The target is a UBC core domain-containing protein from sordariomyceta.

Target sequence: MTKHLQRRLLRDITELQQEPYPSVSLHTRDDDLRRACLVLRPEGWMPMHTTVIFVDRYPLVAPQIMMNTVVNHPNVIGSYICASVLNTFEGYTPSYTLKGIAIQMLSFFNS

Starting minibinder sequence: NLYQKFKNDAYDALPEDDEIIDEDEYEEYLENLEEIFEDAMEEIEKEFKRKIKKSSSKKEKKKLKKKYKRIAKNAKASKKYIKREIKEHYENQ

The two are predicted to dock like this:
């Protein structure tokens, strides 16, 4: 793992640990920071367990976020989440931290 | 697409992890990043102007302008990130 990716991942994880956001839980592994479990609790839904994979060019490229919970939503197809915030060429911006992405995903499901 | 090419070029503008750079090289990395950004924005703007000129409706032109503003904002954010990482590399090597 490159030093710039490691530095960014630690920054993102520390942000959520020090400034927790309601309805967002992050579970990481000290031996592999490139993979995390992100649990979202949007209002009116069962808890949504997702797998986050940070690709080598994160944050220039959006992380891969896969749905592990069975969700009946027109933009969730199996594990695939069709959301603009997760698309590097649409609504994703490198200005988002992992926390920022999670907040946008809560909004996506609450809308 | 030109935005993807920019992201690839910007990422490749980072020093290698183990590379030791002096102050002159550090400034060259920053200058190279700025040149990559300016060249990319020039090409993206040309493509955007061409698409607007070919557009047949005011509504489509408005959508294209909004898309370009988003791409420009995100390209600037990408440059800011790479610039920060060049600085962190130089300061922590």
């Amino acid at each position: 793992m490159t030093k710039h990716l490691q530095r960014r991942l630690l920054r993102d994880i520390t942000e959520l640990q020090q400034e927790p956001y309601p309805s967002v839980s992050l579970h990481t592994r000290d031996d592999d920071l490139r993979r995390a479990c992100l649990v979202l609790r949007p209002e009116g839904w069962m808890p949504m367990h997702t797998t986050v994979i940070f690709v080598d060019r994160y944050p220039l490229v959006a992380p891969q976020i896969m749905m592990n919970t069975v969700v009946n939503h027109p933009n969730v197809i199996g594990s695939y989440i069709c959301a603009s915030v997760l698309n590097t060429f649409e609504g994703y911006t490198p200005s988002y931290t992992l926390k920022g992405i999670a907040i946008q995903m809560l909004s996506f499901f609450n809308s | 697409n030109l935005y993807q090419k920019f992201k690839n070029d910007a990422y490749d503008a980072l020093p290698e992890d183990d590379e030791i750079i002096d102050e002159d090289e550090y400034e060259e990395y920053l200058e190279n990043l700025e040149e990559i950004f300016e060249d990319a924005m020039e090409e993206i703007e040309k493509e955007f102007k061409r698409k607007i000129k070919k557009s047949s409706s005011k509504k489509e032109k408005k959508k294209l302008k909004k898309k370009y503003k988003r791409i420009a904002k995100n390209a600037k954010a990408s440059k800011k990130y790479i610039k920060r990482e060049i600085k962190e590399h130089y300061e922590n090597q």

All structures and effects on binding described here are computed predictions, and none comes from a laboratory measurement.

Should the change of binder Tyr11 to Ile be adopted, the target is predicted to be held more weakly. In the starting design, which serves as the template until a candidate beats it, this helix 1 tyrosine rests against target Arg57. Isoleucine meets target Leu60 instead, and the salt bridges from binder Asp12 to target Arg57 and binder Glu85 to target Arg11 disappear. A short, branched side chain may support the arginine less well than a flat ring.

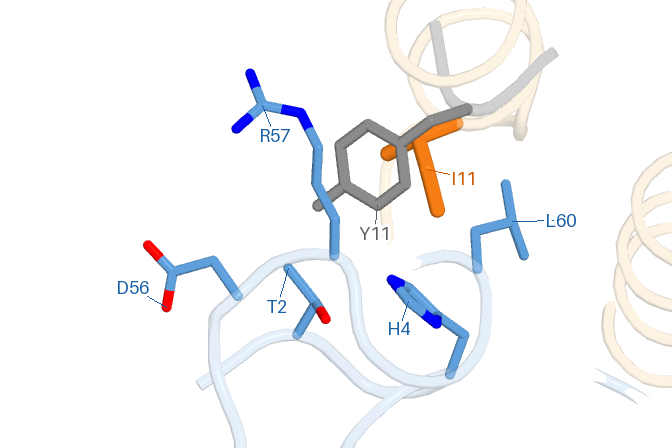
Tyr11 to Ile near target Arg57 and Leu60, with the old side chain in gray, the new one in orange and target residues in blue. Only one of the repeated predictions is pictured each time, with dashes for its possible hydrogen bonds; the discussion ignores those that don't recur across predictions.

As for Arg84 to Glu together with Glu88 to His, the binder ends up with better predicted binding. Both sit in helix 3. Arg84 places a positive charge near target Arg11, whereas glutamate makes no lasting contact, and residue 88 lies against target Arg7 before and after. Binder Tyr11 also gains hydrogen bonds to target Thr2 and the Asp56 backbone. Relief of repulsion is a plausible cause, though neither change is tested alone. This candidate becomes the template.

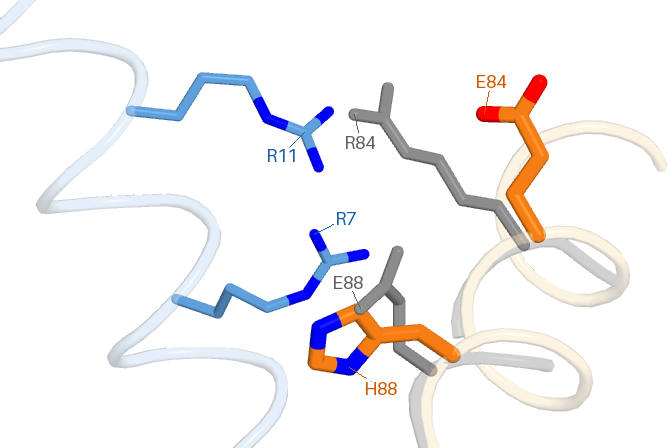
Arg84 to Glu and Glu88 to His, beside target Arg7 and Arg11.

The binder bearing His88 to Tyr is expected to stick to the target about as well as the template. Either ring leans on target Arg7, which suggests that this contact has little use for the larger one. His88 stays.

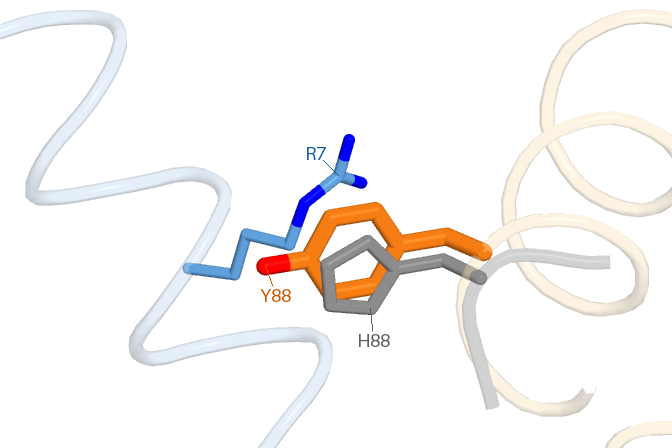
His88 to Tyr, next to target Arg7.

The paired substitution of Asp17 to Ser and Glu85 to Ser greatly reduces predicted affinity. In the template, loop residue Asp17 nestles against target Thr2 and Lys3 and hydrogen bonds to the Lys3 backbone. Glu85, in helix 3, hydrogen bonds to target His4 and forms a salt bridge with target Arg7. With both serines, the binder cannot be placed reliably. This basic part of the target probably needs acidic partners, but the two losses cannot be separated.

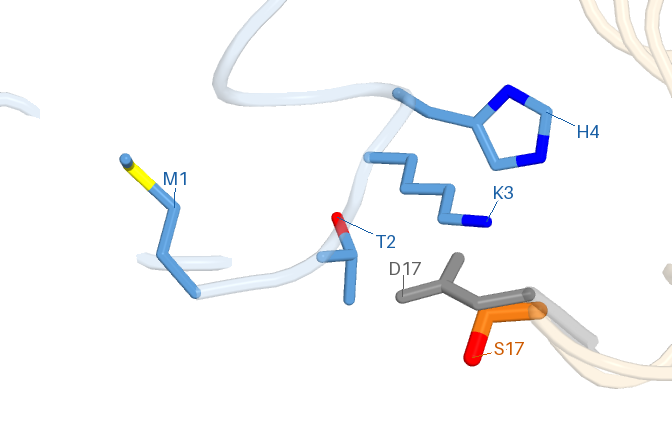
Asp17 to Ser, overlaid on the template's pose near target Thr2, Lys3 and His4.

Should Asn74 to Gln be adopted, the modelled grip on the target stays about the same. Asn74, in helix 3, hydrogen bonds to the backbone of target Tyr92 and touches target Thr93. The longer amide keeps that bond and also reaches the target's Glu90 backbone, but gives up Thr93, while binder Tyr11 leaves target Leu60. The gain and losses may cancel, and the template keeps Asn74.

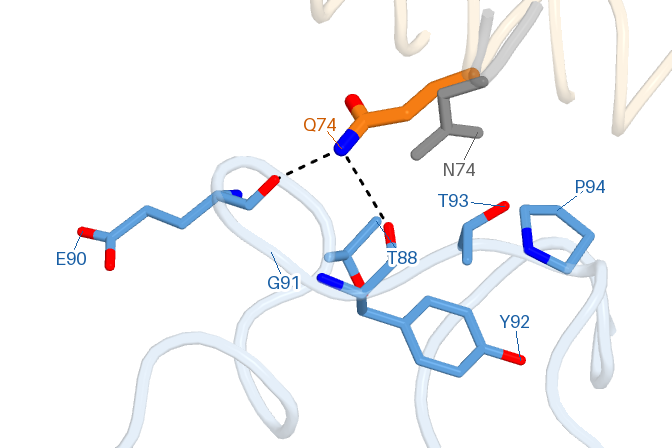
Asn74 to Gln, beside target Glu90, Tyr92 and Thr93.

With Asn74 to Asp and Ile82 to Leu, the binder ends up binding worse in the prediction. Aspartate only grazes target Tyr92, Thr93 and Pro94, while leucine, further along helix 3, retains isoleucine's contact with target Leu60. Aspartate lacks the amide that can donate a hydrogen bond to a backbone carbonyl, making it the likelier cause, although leucine may contribute.

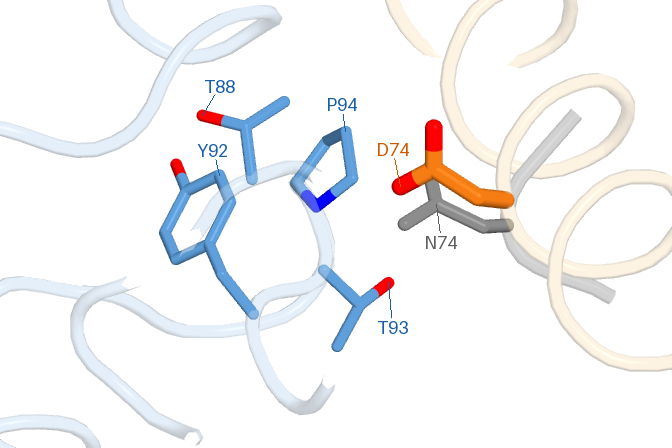
Asn74 to Asp, near target Tyr92, Thr93 and Pro94.

The binder bearing Gln4 to Glu is predicted to hold the target about as well as the template. These similarly shaped side chains both rest on target Phe89 from helix 1, so charge seems to matter little here. A salt bridge between binder Asp18 and target Lys3 is lost without evident net cost. Gln4 is retained.

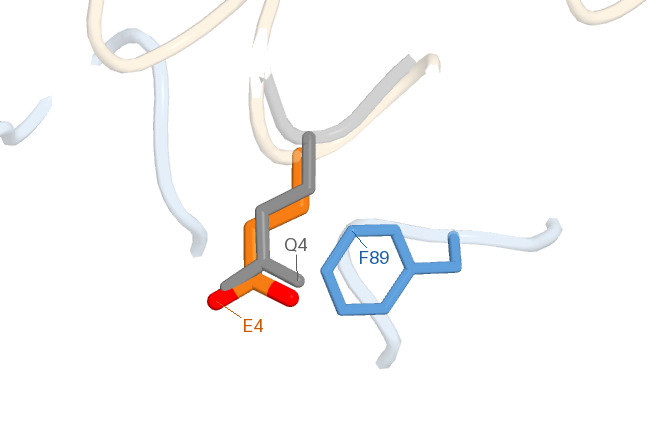
Gln4 to Glu, next to target Phe89.

The Leu14 to Tyr substitution sharply lowers computed affinity. This loop position touches target His4 with either side chain, but elsewhere binder Tyr11 loses its hydrogen bond to target Thr2, and binder Arg70 and Tyr81 no longer lie against target Glu90 and Leu60, respectively. The bulkier ring may shift the whole binder, at a cost that a new bond from binder Asn74 to the target's Thr88 backbone does not repay.

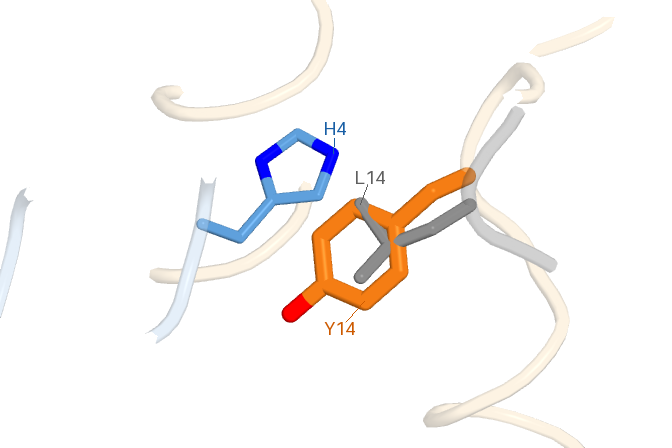
Leu14 to Tyr, beside target His4.

Should Asn74 to Tyr be adopted, the target is expected to be held far more weakly. Tyrosine still touches target Thr93 but forfeits the hydrogen bond to the target's Tyr92 backbone, and nearby binder Arg70 stops resting on target Glu90. A large ring appears to fit this loop poorly compared with a small amide.

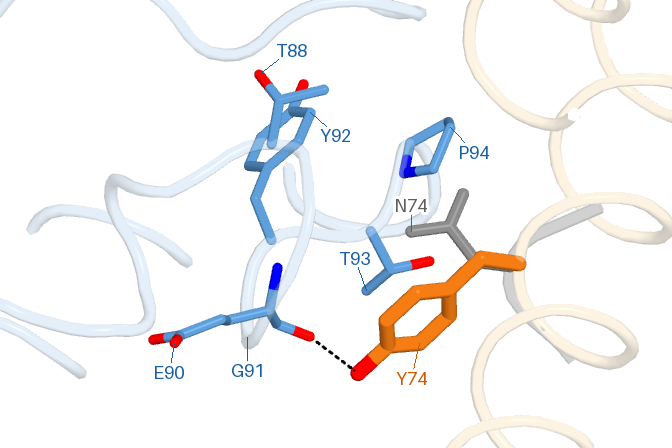
Asn74 to Tyr, near target Glu90, Tyr92 and Thr93.

As for Asn8 to Lys, predicted binding ends up much as before. The helix 1 asparagine hydrogen bonds to target Arg57 and lies against it. Lysine stays in contact but trades the bond for a close approach of positive charges, while binder Ser78 gains a contact with target Leu60. The contacts do not clearly explain why this is tolerated. The template keeps Asn8.

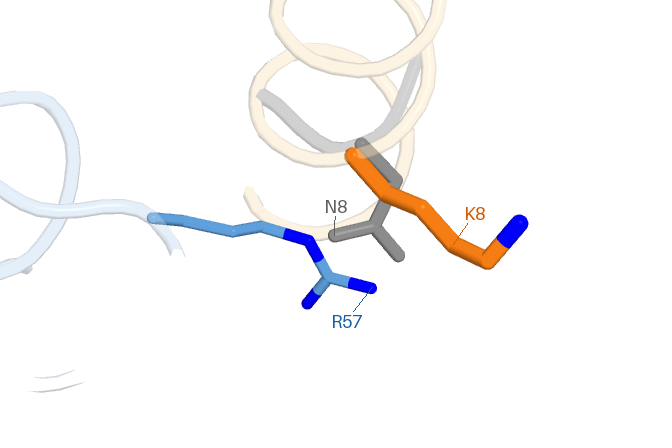
Asn8 to Lys, next to target Arg57.

The binder bearing Tyr81 to Leu and Glu85 to Tyr is predicted to stick far worse than the template. Tyr81, in helix 3, ordinarily covers target Pro59 and Leu60, and Glu85 engages target His4 and Arg7. The candidate has no dependable position on the target. Losing either the ring at 81 or the charge at 85 could be responsible, as could both.

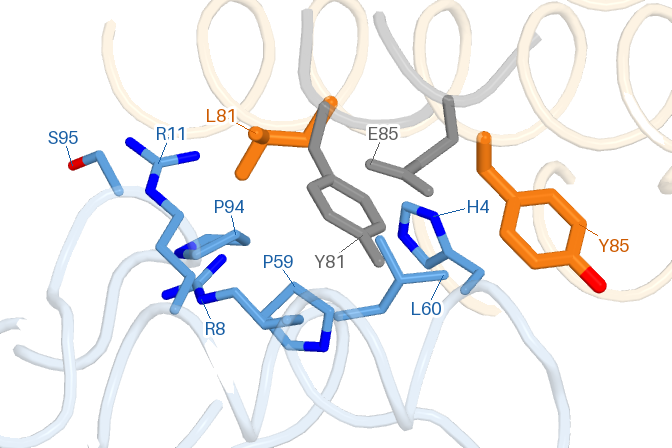
Tyr81 to Leu and Glu85 to Tyr, with target His4, Arg8, Arg11, Pro59 and Leu60.

The Tyr81 to Ser substitution on its own greatly reduces modelled affinity, and again no trustworthy bound arrangement emerges. Serine is too small and polar to cover target Pro59 and Leu60 as the ring does. Since Glu85 is intact here, the result points to Tyr81 as an anchor in its own right.

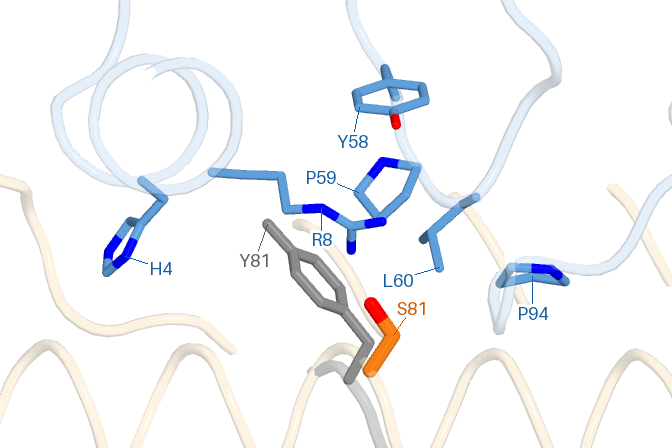
Tyr81 to Ser, near target Pro59, Leu60 and Pro94.

Should Asp17 to Gly and Glu85 to Arg be adopted, the predicted hold on the target becomes far weaker. The binder's placement is too uncertain for new contacts to be read. Glycine removes the side chain that meets target Thr2 and Lys3, and arginine puts a positive charge where glutamate pairs with target Arg7. As with the serines, the acidic pair seems important, with each member's share unresolved.

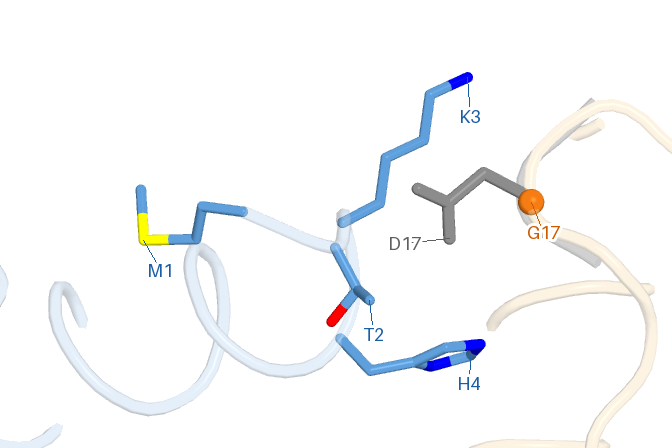
Asp17 to Gly, superimposed on the template's pose near target Thr2, Lys3 and His4.

With Ile82 to Val, the binder is computed to bind better. Valine is one carbon smaller and still meets target Leu60, while binder Tyr11 loses its hydrogen bonds to target Thr2 and the Asp56 backbone. The smaller side chain may let helix 3 settle more comfortably, but the contacts do not account for the gain. Val82 is carried into the template.

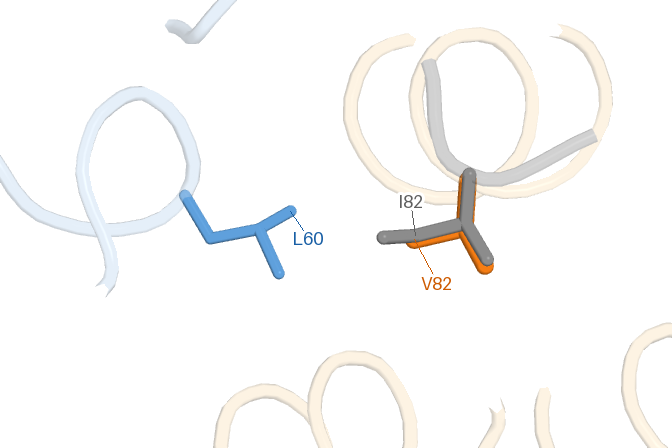
Ile82 to Val, beside target Leu60.

The binder bearing Tyr3 to Leu is expected to stick better than the template. Both side chains touch target Phe89 from the start of helix 1. With leucine, binder Lys7 shifts its packing from target Leu60 to Thr88 and Phe89, and binder Asp12 forms a salt bridge with target Arg57. A more compact hydrophobic residue may seat this helix better. Leu3 joins the template.

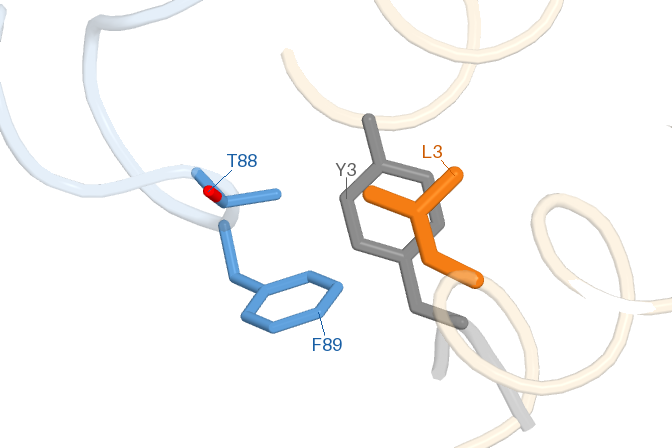
Tyr3 to Leu, next to target Thr88 and Phe89.

The combined substitution of Leu3 to Ser and Tyr81 to Glu cuts predicted affinity heavily. Serine still reaches target Phe89. Glutamate keeps target Pro59 and forms salt bridges with target Arg8 and Arg11, but leaves target Leu60. Binder Asp12 also loses its bridge to target Arg57, and binder Arg70 its bond to the target's Glu90 backbone. New charge pairs apparently cannot replace hydrophobic coverage, though both changes may share the blame.

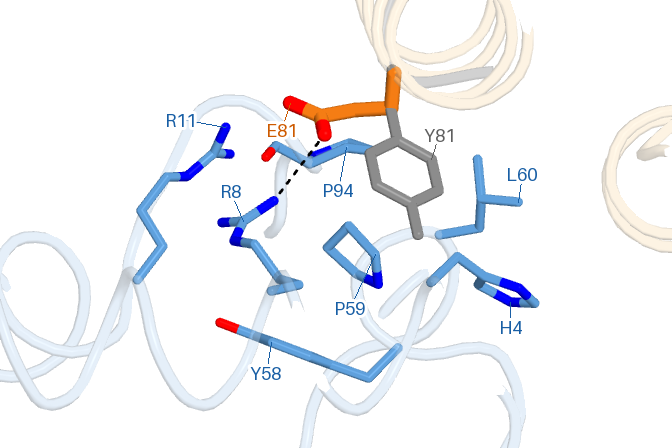
Tyr81 to Glu, with target Arg8, Arg11, Pro59 and Leu60.

Should Asn74 to His be adopted, the target is predicted to be held much more weakly. In the current template, Asn74 hydrogen bonds to the backbones of target Thr88 and Tyr92. Histidine keeps these bonds and touches more of the loop, yet binder Lys7 comes away from target Thr88 and Phe89. The local contacts do not explain so large a drop, but as with tyrosine, a ring here may disturb the fit nearby.

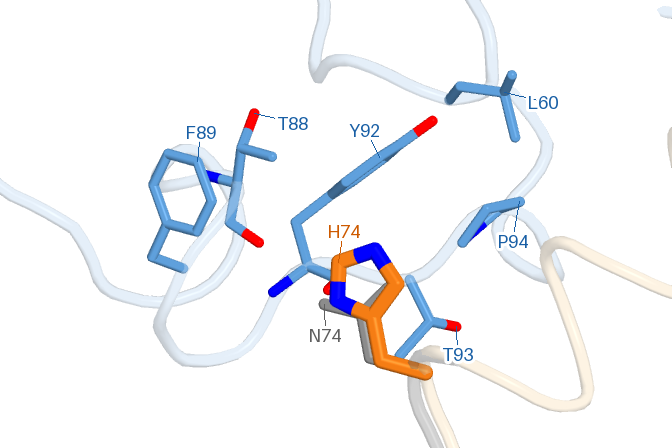
Asn74 to His, near target Thr88, Tyr92, Thr93 and Pro94.

As for Tyr11 to Glu, the binder ends up with worse predicted binding. Glutamate keeps tyrosine's contacts with target Arg57 and Leu60 and adds a salt bridge to Arg57, but binder Asp12 loses its own bridge to that arginine. The candidate seems merely to exchange one charge pair for another while giving up the ring's broad surface. Tyr11 stays.

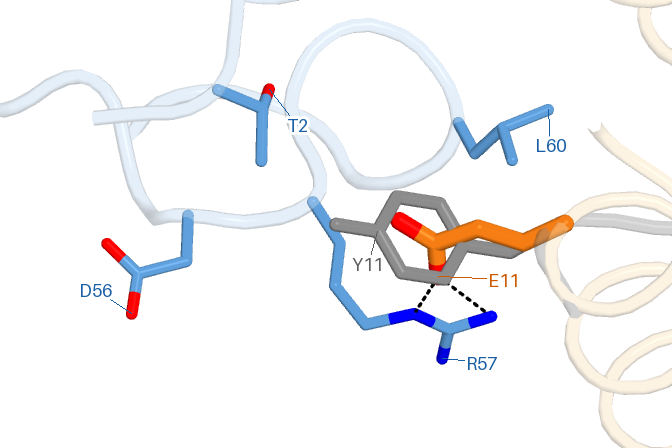
Tyr11 to Glu, beside target Arg57 and Leu60.

The best design overall carries Tyr3 to Leu, Ile82 to Val, Arg84 to Glu and Glu88 to His. It is predicted to bind far better than the starting design, and its interface is modelled with confidence.

Final sequence: NLLQKFKNDAYDALPEDDEIIDEDEYEEYLENLEEIFEDAMEEIEKEFKRKIKKSSSKKEKKKLKKKYKRIAKNAKASKKYVKEEIKHHYENQ

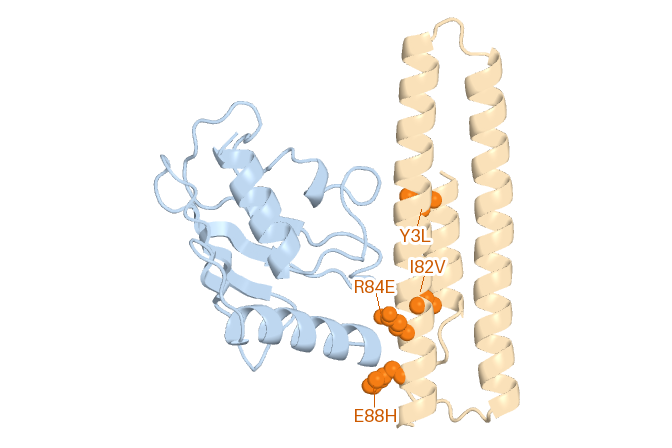
The final complex, with the target in pale blue, the binder in pale orange and the side chains that differ from the start as orange spheres.

The predictions favor a binder that covers the target's hydrophobic loop residues with side chains of suitable size. Tyr81 lies over target Pro59 and Leu60, and every candidate that replaces it fares far worse. Beside it, valine suits position 82 better than isoleucine, and against target Phe89, leucine suits position 3 better than tyrosine. Position 11 does better with tyrosine along target Arg57 than with isoleucine or glutamate. Position 74 favors an amide, asparagine or glutamine, that can bond to the backbone around target Tyr92.

Facing the target's basic first helix, the predictions favor keeping binder Asp17 and Glu85, which are tested only as a pair, and having Glu84 with His88 in place of Arg84 with Glu88. Glutamate at binder position 4, lysine at 8 and tyrosine at 88 are tolerated without benefit. The changes to avoid are tyrosine at 14, a ring at 74, removal of the acidic pair and loss of Tyr81. Added salt bridges or wider contact do not by themselves raise predicted affinity here, and the favored changes appear to work by easing repulsion or refining the size of a residue already in place.